Q: The target is a tyrosine specific protein phosphatases domain-containing protein from Actinomycetes.

Target sequence: MTDPTVERLEFTAVANLRDLGGWATTDGRRVTRGRLFRSAALDRASDADRGTLVGLGLRSIYDLRSIAETQAAPDPVLAGVVGIHLDVVADAQSISAPANLDKVLSDPETVALASEKLADGSGVARMVESYRELVNLPSALASYRALFIGLLDDDAALFHCTAGKDRTGWAAASLLTLLGVERDDVYRDYLLTNEQFLPAIAHIFDGFAAAGGDPELLRPLLGVRADYLDAAFAEVEQLFGTVERYFAEGLGIDDDAQAELRERYLV

Starting nanobody, numbered sequentially along the chain: QLQLVESGGGLVQAGGSLRLSCTASGSITGMGWFRQGPGKEREFVAVINADGTNTYYVDSVKGRFTISRDNAKNTLYLQMNSLKSEDTAVYYCAAISPPRYGGLSYWGKGTRVTVSS

The two are predicted to dock like this:
């Protein structure tokens, strides 16, 4: 393009930020643009990033992180935008990554110990189990209920976690499925995280390698994989049968509310 | 293609006022102003959302600059009061697009503001 009046802006301080709009649905409609956004954490948003968030017309930001994560890296306070905290994994025994992850994962003694643990495949198994927990934890059910009930009354909204990959990824995948986006496109949006997030943490991979580690041991844990999302959908099938029943029986979002979500977010 | 044309720049004494305008060739959503001072990186100044109900300003211009829009004319304004020498810059109008594949903004060619002491 040679138009001198067009120039791209890149979000250099907020990773994984995108509009969920534009996906086609099986009934011939599309998810509406400019209403549903997802991202990684917003704590490092520049003035330009904050301006973009306001310029998008956001009414609500849904923070799906733990209390500890939110306290360590608070979302920006933006006039006219309501911040809503929904700790998806409050009932899990999981520990958040250390605040100095890039420093911890670049120390040779720590890297050697982590490499032994990562090489046995237990990290991938724990990720798979954590995706089942996104479906079955009481705090996950309560938090995703609150998110989707909020969307019944919202306008433009953004939801996020720390990386925007897992807690956020399930929110997006389940919502897009309910809206009627076919499964292949749901997975395409999910897997975009590998392109939209991993470059922002390239220094973690580089530090791990420099300290003697194999970065391929980290990639499954810091990115996303289709078999992780498979585990969430399989857990929905096991416990509820269908995504519609997961919304109705698990999240308390009945058929009328589901129809309202479709009315609001499809064009 | 969306085109943005800025106007209203010029030379002004410190403490004075200027009003910048930006006319868009079509309907737009959020709009903002950026500026680039001599030897500096382009920096954010102010933004207004599509219906004009919300704004955000960088701290250095809060209380002195007012962003507004007239959607019937597809025009964005920046009222700049109490101008200081550090406000000297080329001012760029930008349209904020929803970020499906990364952020995409459209820029005007800019209008120069020079604040003399």
């Amino acid at each position: 393009m040679t138009d001198p009046t067009v120039e791209r802006l890149e979000f250099t301080a907020v990773a994984n930020l995108r509009d969920l709009g534009g996906w086609a649905t099986t009934d011939g409609r599309r998810v509406t643009r400019g209403r549903l956004f997802r991202s990684a954490a917003l704590d490092r948003a520049s003035d330009a990033d904050r301006g973009t968030l306001v310029g998008l017309g956001l009414r609500s930001i849904y923070d799906l992180r733990s209390i500890a994560e939110t306290q360590a890296a608070p979302d920006p306070v933006l006039a006219g935008v309501v911040g809503i905290h929904l700790d998806v994994v409050a009932d899990a025994q999981s520990i958040s990554a250390p605040a100095n992850l890039d420093k911890v994962l670049s120390d040779p003694e720590t890297v050697a110990l982590a490499s032994e643990k990562l090489a046995d495949g237990s990290g991938v198994a724990r990720m798979v189990e954590s995706y089942r927990e996104l479906v079955n934890l009481p705090s996950a059910l309560a938090s995703y209920r609150a998110l989707f009930i909020g969307l019944l009354d919202d306008d433009a909204a953004l939801f996020h976690c720390t990386a925007g990959k897992d807690r956020t990824g399930w929110a997006a995948a389940s919502l897009l499925t309910l809206l009627g986006v076919e499964r292949d496109d749901v997975y395409r949006d999910y897997l975009l995280t590998n392109e939209q997030f991993l470059p922002a943490i390239a220094h973690i991979f580089d530090g791990f390698a420099a300290a003697g580690g194999d970065p391929e041991l980290l990639r499954p844990l810091l990115g996303v994989r289709a078999d992780y999302l498979d585990a969430a959908f399989a857990e929905v099938e096991q416990l509820f049968g269908t995504v519609e029943r997961y919304f109705a029986e698990g999240l308390g979002i009945d058929d009328d509310a589901q129809a309202e979500l479709r009315e609001r977010y499809l064009v | 293609q969306l085109q943005l044309v800025e106007s209203g720049g010029g030379l002004v004494q410190a403490g004075g006022s200027l009003r910048l305008s930006c006319t868009a060739s079509g309907s737009i959503t959020g709009m903002g102003w950026f500026r680039q001072g001599p030897g500096k990186e382009r920096e954010f100044v102010a933004v207004i959302n599509a219906d004009g109900t919300n704004t955000y300003y960088v701290d250095s211009v809060k209380g002195r600059f007012t962003i507004s829009r007239d959607n019937a004319k597809n025009t964005l304004y920046l009222q700049m009061n109490s101008l200081k020498s550090e406000d000297t810059a080329v001012y760029y109008c930008a349209a904020i697009s929803p970020p499906r594949y990364g952020g995409l903004s459209y820029w005007g060619k800019g209008t120069r503001v020079t604040v003399s002491s």

A: All structures and outcomes here are computed, not measured in experiments.

Q: What happens with Val47Tyr and Asn54Thr, on either side of the binder's CDR2 loop?

A: The modelled interface deteriorates sharply. Binder Val47 originally rests against target Gly51 and Val54, while binder Asn54 touches that same valine and hydrogen-bonds to the backbone of target Ala79. The variant has no reliable pose. Tyrosine may crowd the target helix, or threonine may miss the hydrogen bond, but their effects cannot be separated.

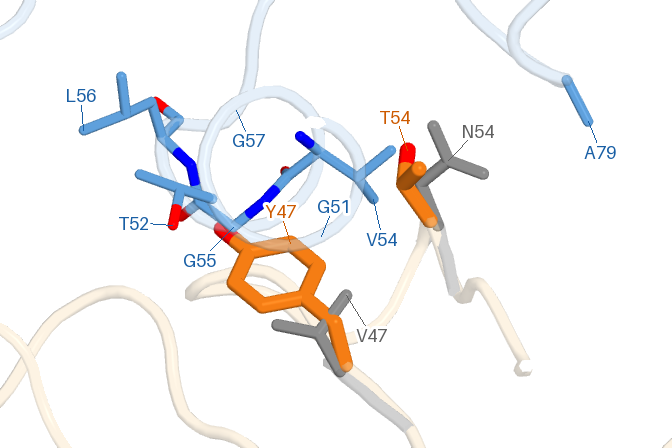
Val47Tyr and Asn54Thr on the earlier pose near target Gly51, Val54 and Ala79, with old side chains gray, new ones orange and target residues blue. The close-ups each come from a single predicted structure, whose polar contacts are dashed; the text goes by what most predictions agree on, which may be fewer bonds.

Q: What about Val47Trp, together with Gly103Glu in CDR3?

A: This pair is predicted to weaken binding greatly, and its placement is uncertain. Binder Gly103 only grazes target Arg8 and Leu9 beforehand. Both aromatic replacements of Val47 may be too large for a spot so close to target Gly51, though the added charge could also matter here.

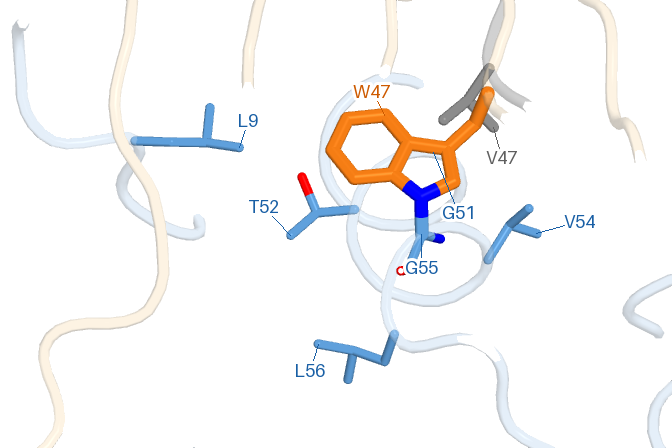
Val47Trp beside target Gly51, Thr52, Val54 and Gly55.

Q: How does Tyr56His, just past CDR2, fare alone?

A: It is predicted to destabilize the complex severely. Binder Tyr56 hydrogen-bonds to target Asp47 and lies against Arg50, Gly51, Val54 and Leu78. With histidine, no dependable arrangement emerges. Its smaller, more polar ring probably covers this patch poorly.

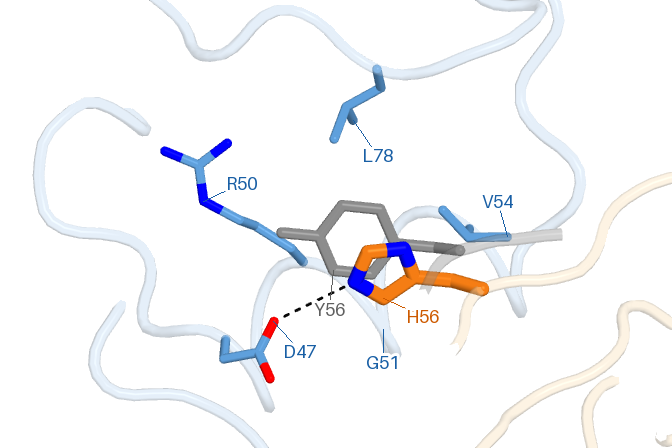
Tyr56His among target Asp47, Arg50, Gly51, Val54 and Leu78.

Q: And Tyr56Phe with Gly103Met?

A: Predicted binding is about the same, so the start remains the best design so far. Phe56 keeps contact with target Asp47, Arg50 and Val54 but lacks the hydrogen bond. Met103 gains a backbone hydrogen bond with target Leu9 and touches Leu9, Phe11 and Thr52, while binder Pro99 and Trp107 lose some contacts. The ring at 56 may matter more than its hydroxyl, or methionine may be offsetting a loss.

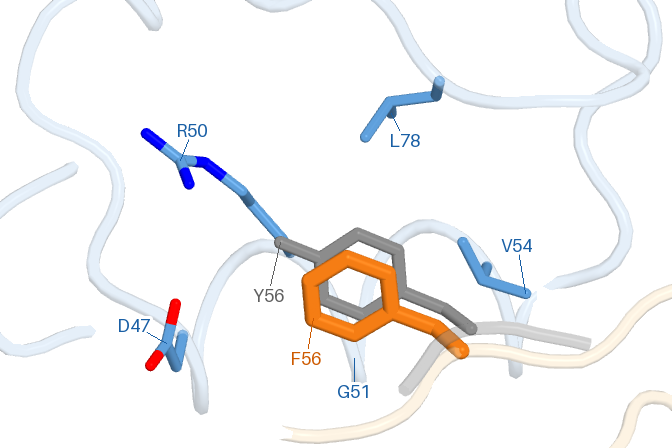
Tyr56Phe with target Asp47, Arg50 and Val54.

Q: What does Ser105Thr do, late in CDR3?

A: The modelled interface deteriorates badly, leaving the pose unresolved. Binder Ser105 makes a backbone hydrogen bond with target Glu7 and sits against Leu9. Threonine adds only a methyl group, but branching next to the backbone could disturb this close pairing of the chains.

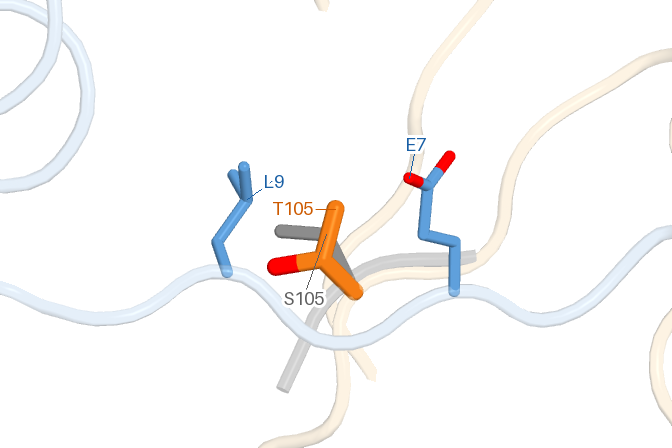
Ser105Thr laid onto the earlier pose beside target Glu7 and Leu9.

Q: What about Asn49Arg in CDR2?

A: It is predicted to weaken binding substantially. Binder Asn49 only brushes target Val54, Gly55 and Gly57, so lost contacts hardly explain this, and the variant cannot be placed reliably. A long, positively charged side chain may be hard to accommodate at the end of the target helix.

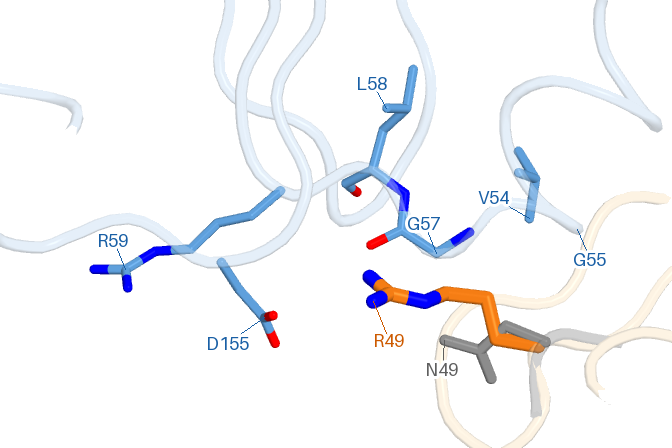
Asn49Arg on the earlier pose near target Val54, Gly55, Gly57, Arg59 and Asp155.

Q: How do Thr55Gln, beside CDR2, and Pro98Trp, in CDR3, work out together?

A: They are predicted to destabilize the complex strongly. Binder Thr55 scarcely reaches target Val54, whereas Pro98 nestles against target Asp19 and Phe37. Exchanging a compact, rigid proline for tryptophan could crowd that site or reshape the loop, but with paired substitutions and no trustworthy pose, the cause stays open.

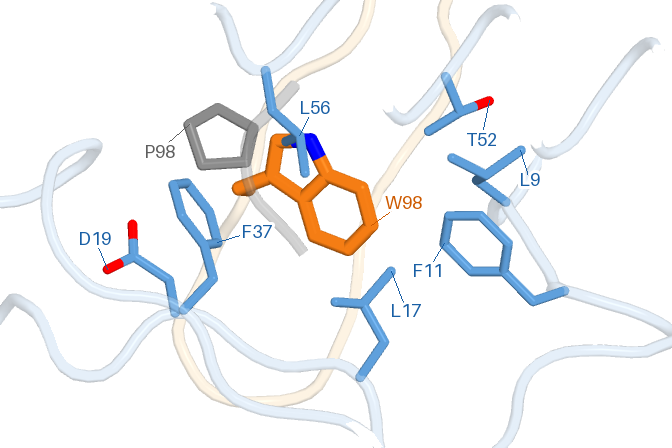
Pro98Trp near target Phe11, Leu17, Asp19 and Phe37.

Q: What is the effect of Tyr56Ser?

A: The modelled interface deteriorates greatly, with no settled pose. Serine has a hydroxyl but is probably too short to reach target Asp47 or cover Arg50 and Val54 as tyrosine does. Alongside the histidine and phenylalanine variants, this suggests a need for a large, mostly nonpolar ring.

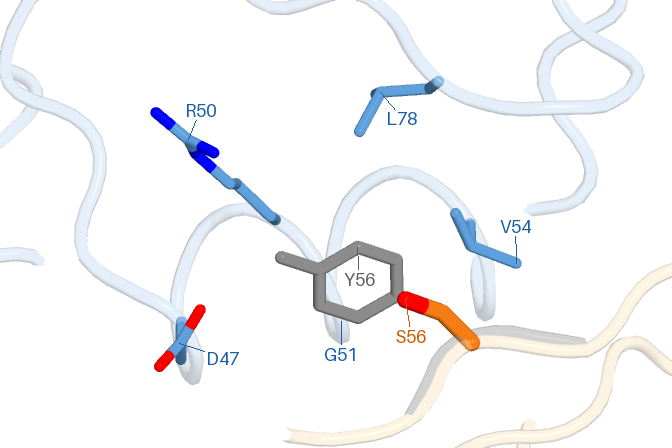
Tyr56Ser on the earlier pose with target Asp47, Arg50, Val54 and Leu78.

Q: And Pro99Gln with Tyr106Leu, both in CDR3?

A: The modelled interface improves, making this the best design so far. Binder Pro99 contacts target Phe11, Leu17, Phe37 and Leu56 and shares a backbone hydrogen bond with Asp19, whereas Gln99 merely skims Arg18 and Asp19. Leu106 gives up the tyrosine's contact with target Val6 and finds no steady partner.

Those losses do not explain the gain. Elsewhere, binder Arg100 now meets target Trp23 and binder Leu104 meets target Phe11, although Pro98 and Trp107 lose interactions. The loop may settle more favorably overall. Neither substitution can take the credit alone, and both carry forward.

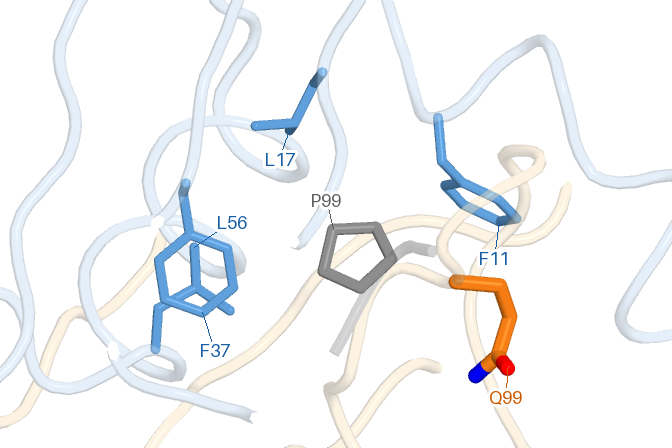
Pro99Gln with target Phe11, Leu17, Phe37 and Leu56.

Q: On that background, what does Gly102Asn do in the middle of CDR3?

A: It is predicted to weaken binding. Binder Gly102 lightly touches target Gln196, while asparagine holds no consistent contact. The pose shifts, separating binder Arg100, Tyr101 and Leu104 from target Trp23, Leu192 and Phe11, respectively. An unpartnered polar side chain may alter the loop at its neighbors' expense.

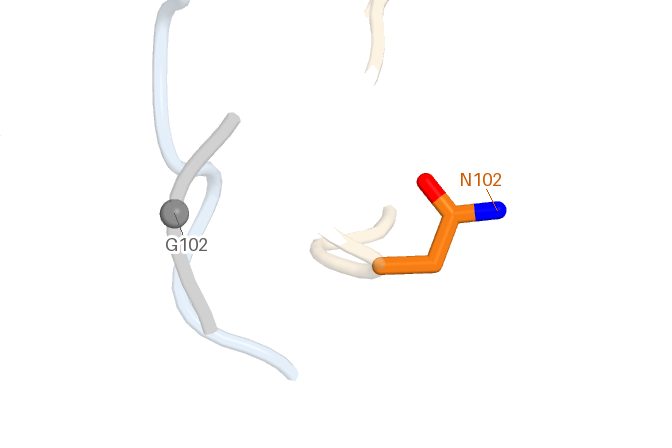
Gly102Asn, with the old binder laid onto the new pose and no target residue close enough to draw.

Q: What about Ile96Leu, near the start of CDR3?

A: The modelled interface is about as good as before, and isoleucine stays. Binder Ile96 contacts target Thr52, leucine contacts Gly55 instead, and binder Leu104 loses target Phe11. These equally sized hydrophobic side chains seem to offer comparable ways of meeting the helix.

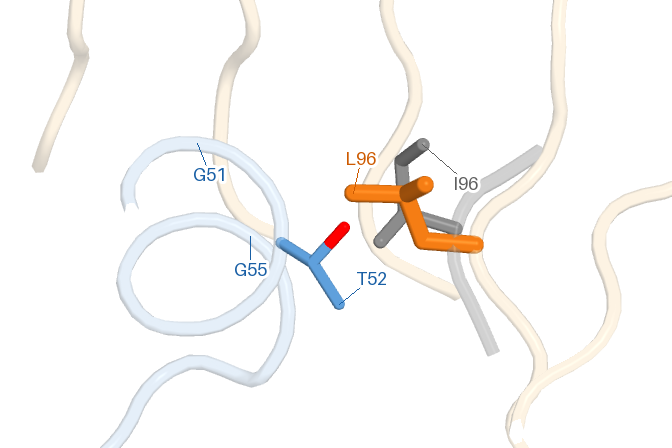
Ile96Leu beside target Gly51, Thr52 and Gly55.

Q: And Val47Leu combined with Ile96Trp?

A: A large destabilization of the complex is predicted, with no credible pose. Both original residues face the same target helix, Val47 at Gly51 and Val54, and Ile96 at Thr52. Enlarging them may hold the binder away from it, though either substitution could be responsible.

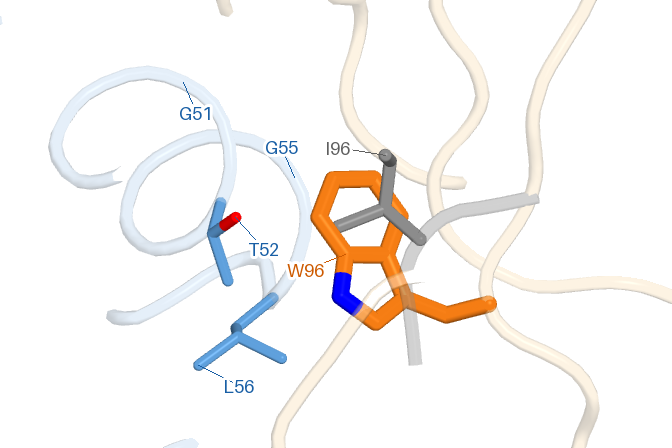
Ile96Trp on the earlier pose near target Gly51, Thr52, Gly55 and Leu56.

Q: What follows from Leu104Phe and Ser105Asn in CDR3?

A: They are predicted to stabilize the complex, and both join the best design so far. Binder Leu104 contacts target Phe11, but in a shifted pose Phe104 lies on Gly51 and Thr52. Ser105 has no steady contact by this stage, and Asn105 only grazes target Val6.

Binder Phe34 gains target Ala48, Arg100 gains a backbone hydrogen bond with target Asp19, and Tyr101 trades target Leu192 for Gln196, while Pro98 loses target Leu56. A flat ring plausibly suits the helix surface that glycine leaves exposed, but its contribution is not isolated.

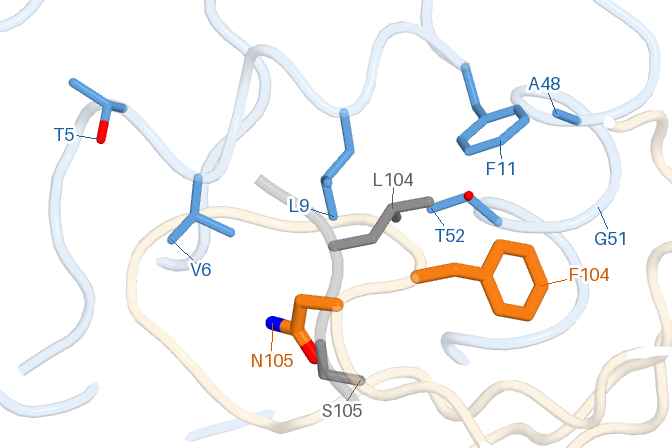
Leu104Phe and Ser105Asn with target Val6, Phe11, Gly51 and Thr52.

Q: How does Gly102Pro fare?

A: It is predicted to strengthen binding and gives the best design so far. Where binder Gly102 only brushes target Leu17 and Arg18, proline fits against both and reaches Phe37 and Leu56. Its nonpolar ring appears to fill a largely hydrophobic patch and may also steady the loop. Asparagine offers no such ring, although that variant has a different background.

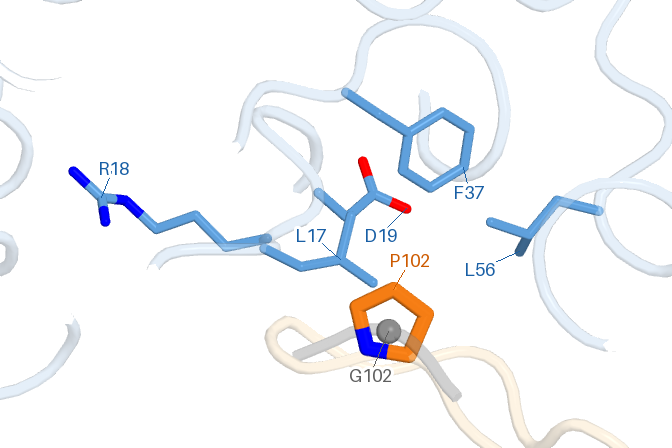
Gly102Pro among target Leu17, Arg18, Phe37 and Leu56.

Q: What happens with Tyr56Gly and Pro102Gly?

A: The modelled interface deteriorates steeply, and the binder has no well-defined placement. The substitutions remove the tyrosine that engages target Asp47, Arg50 and Val54 and the proline that meets Leu17, Arg18, Phe37 and Leu56. Earlier single substitutions suggest that both losses matter.

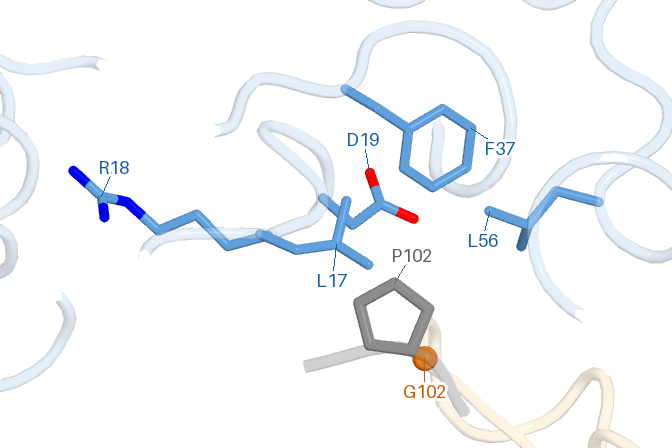
Pro102Gly on the earlier pose near target Leu17, Arg18, Phe37 and Leu56.

Q: And Asn105Tyr?

A: Predicted binding is essentially unchanged, so asparagine stays. In the best design so far, binder Asn105 touches and hydrogen-bonds to target Glu10. Tyrosine just skims Glu7 and Arg8, and binder Arg42 loses target Phe11. These contacts therefore seem dispensable.

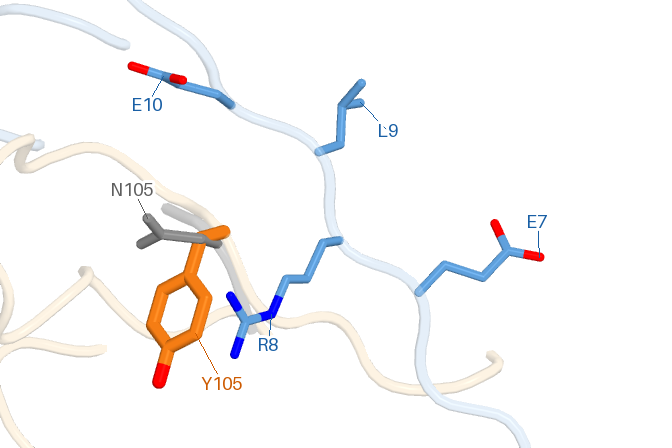
Asn105Tyr beside target Glu7, Arg8, Leu9 and Glu10.

Q: Which design is best overall?

A: The one carrying Pro99Gln, Gly102Pro, Leu104Phe, Ser105Asn and Tyr106Leu. Its modelled interface improves greatly over the start and is predicted with confidence.

Its sequence: QLQLVESGGGLVQAGGSLRLSCTASGSITGMGWFRQGPGKEREFVAVINADGTNTYYVDSVKGRFTISRDNAKNTLYLQMNSLKSEDTAVYYCAAISPQRYPGFNLWGKGTRVTVSS

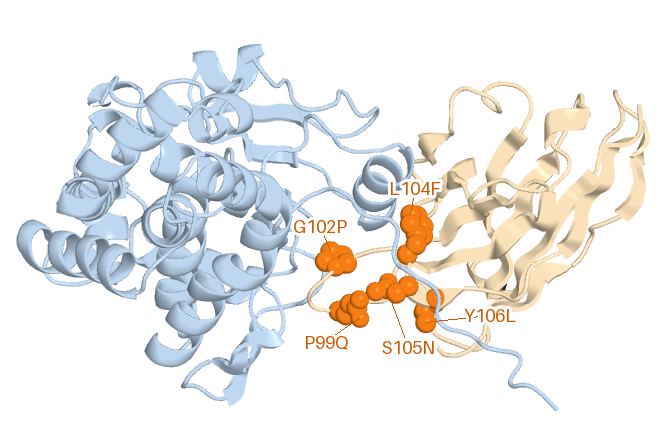
The whole final complex, with the target pale blue, the binder pale orange and side chains that differ from the start as orange spheres.

Q: What does this target want from a binder?

A: The predictions favor close, mostly nonpolar coverage of the target helix from Asp47 to Leu56. Binder Phe34, Phe44 and Phe104 supply rings, Val47 and Ile96 supply modest aliphatic side chains, and Asn54 hydrogen-bonds to the nearby backbone of target Ala79. Binder position 56 favors tyrosine, with phenylalanine a possible alternative.

In CDR3, they favor proline at 102 against target Leu17, Arg18, Phe37 and Leu56. Beside it, binder Arg100 pairs with the backbone of target Asp19 and touches Trp23, while binder Tyr101 meets target Arg18 and Gln196. Binder position 105 accepts asparagine or tyrosine in the final loop, although threonine fares badly in the starting one.

On the binder, the predictions argue against histidine or small residues at 56, arginine at 49 and asparagine at 102. Added bulk at 47 and tryptophan at 96 or 98 also look unfavorable, though that evidence comes only from paired substitutions.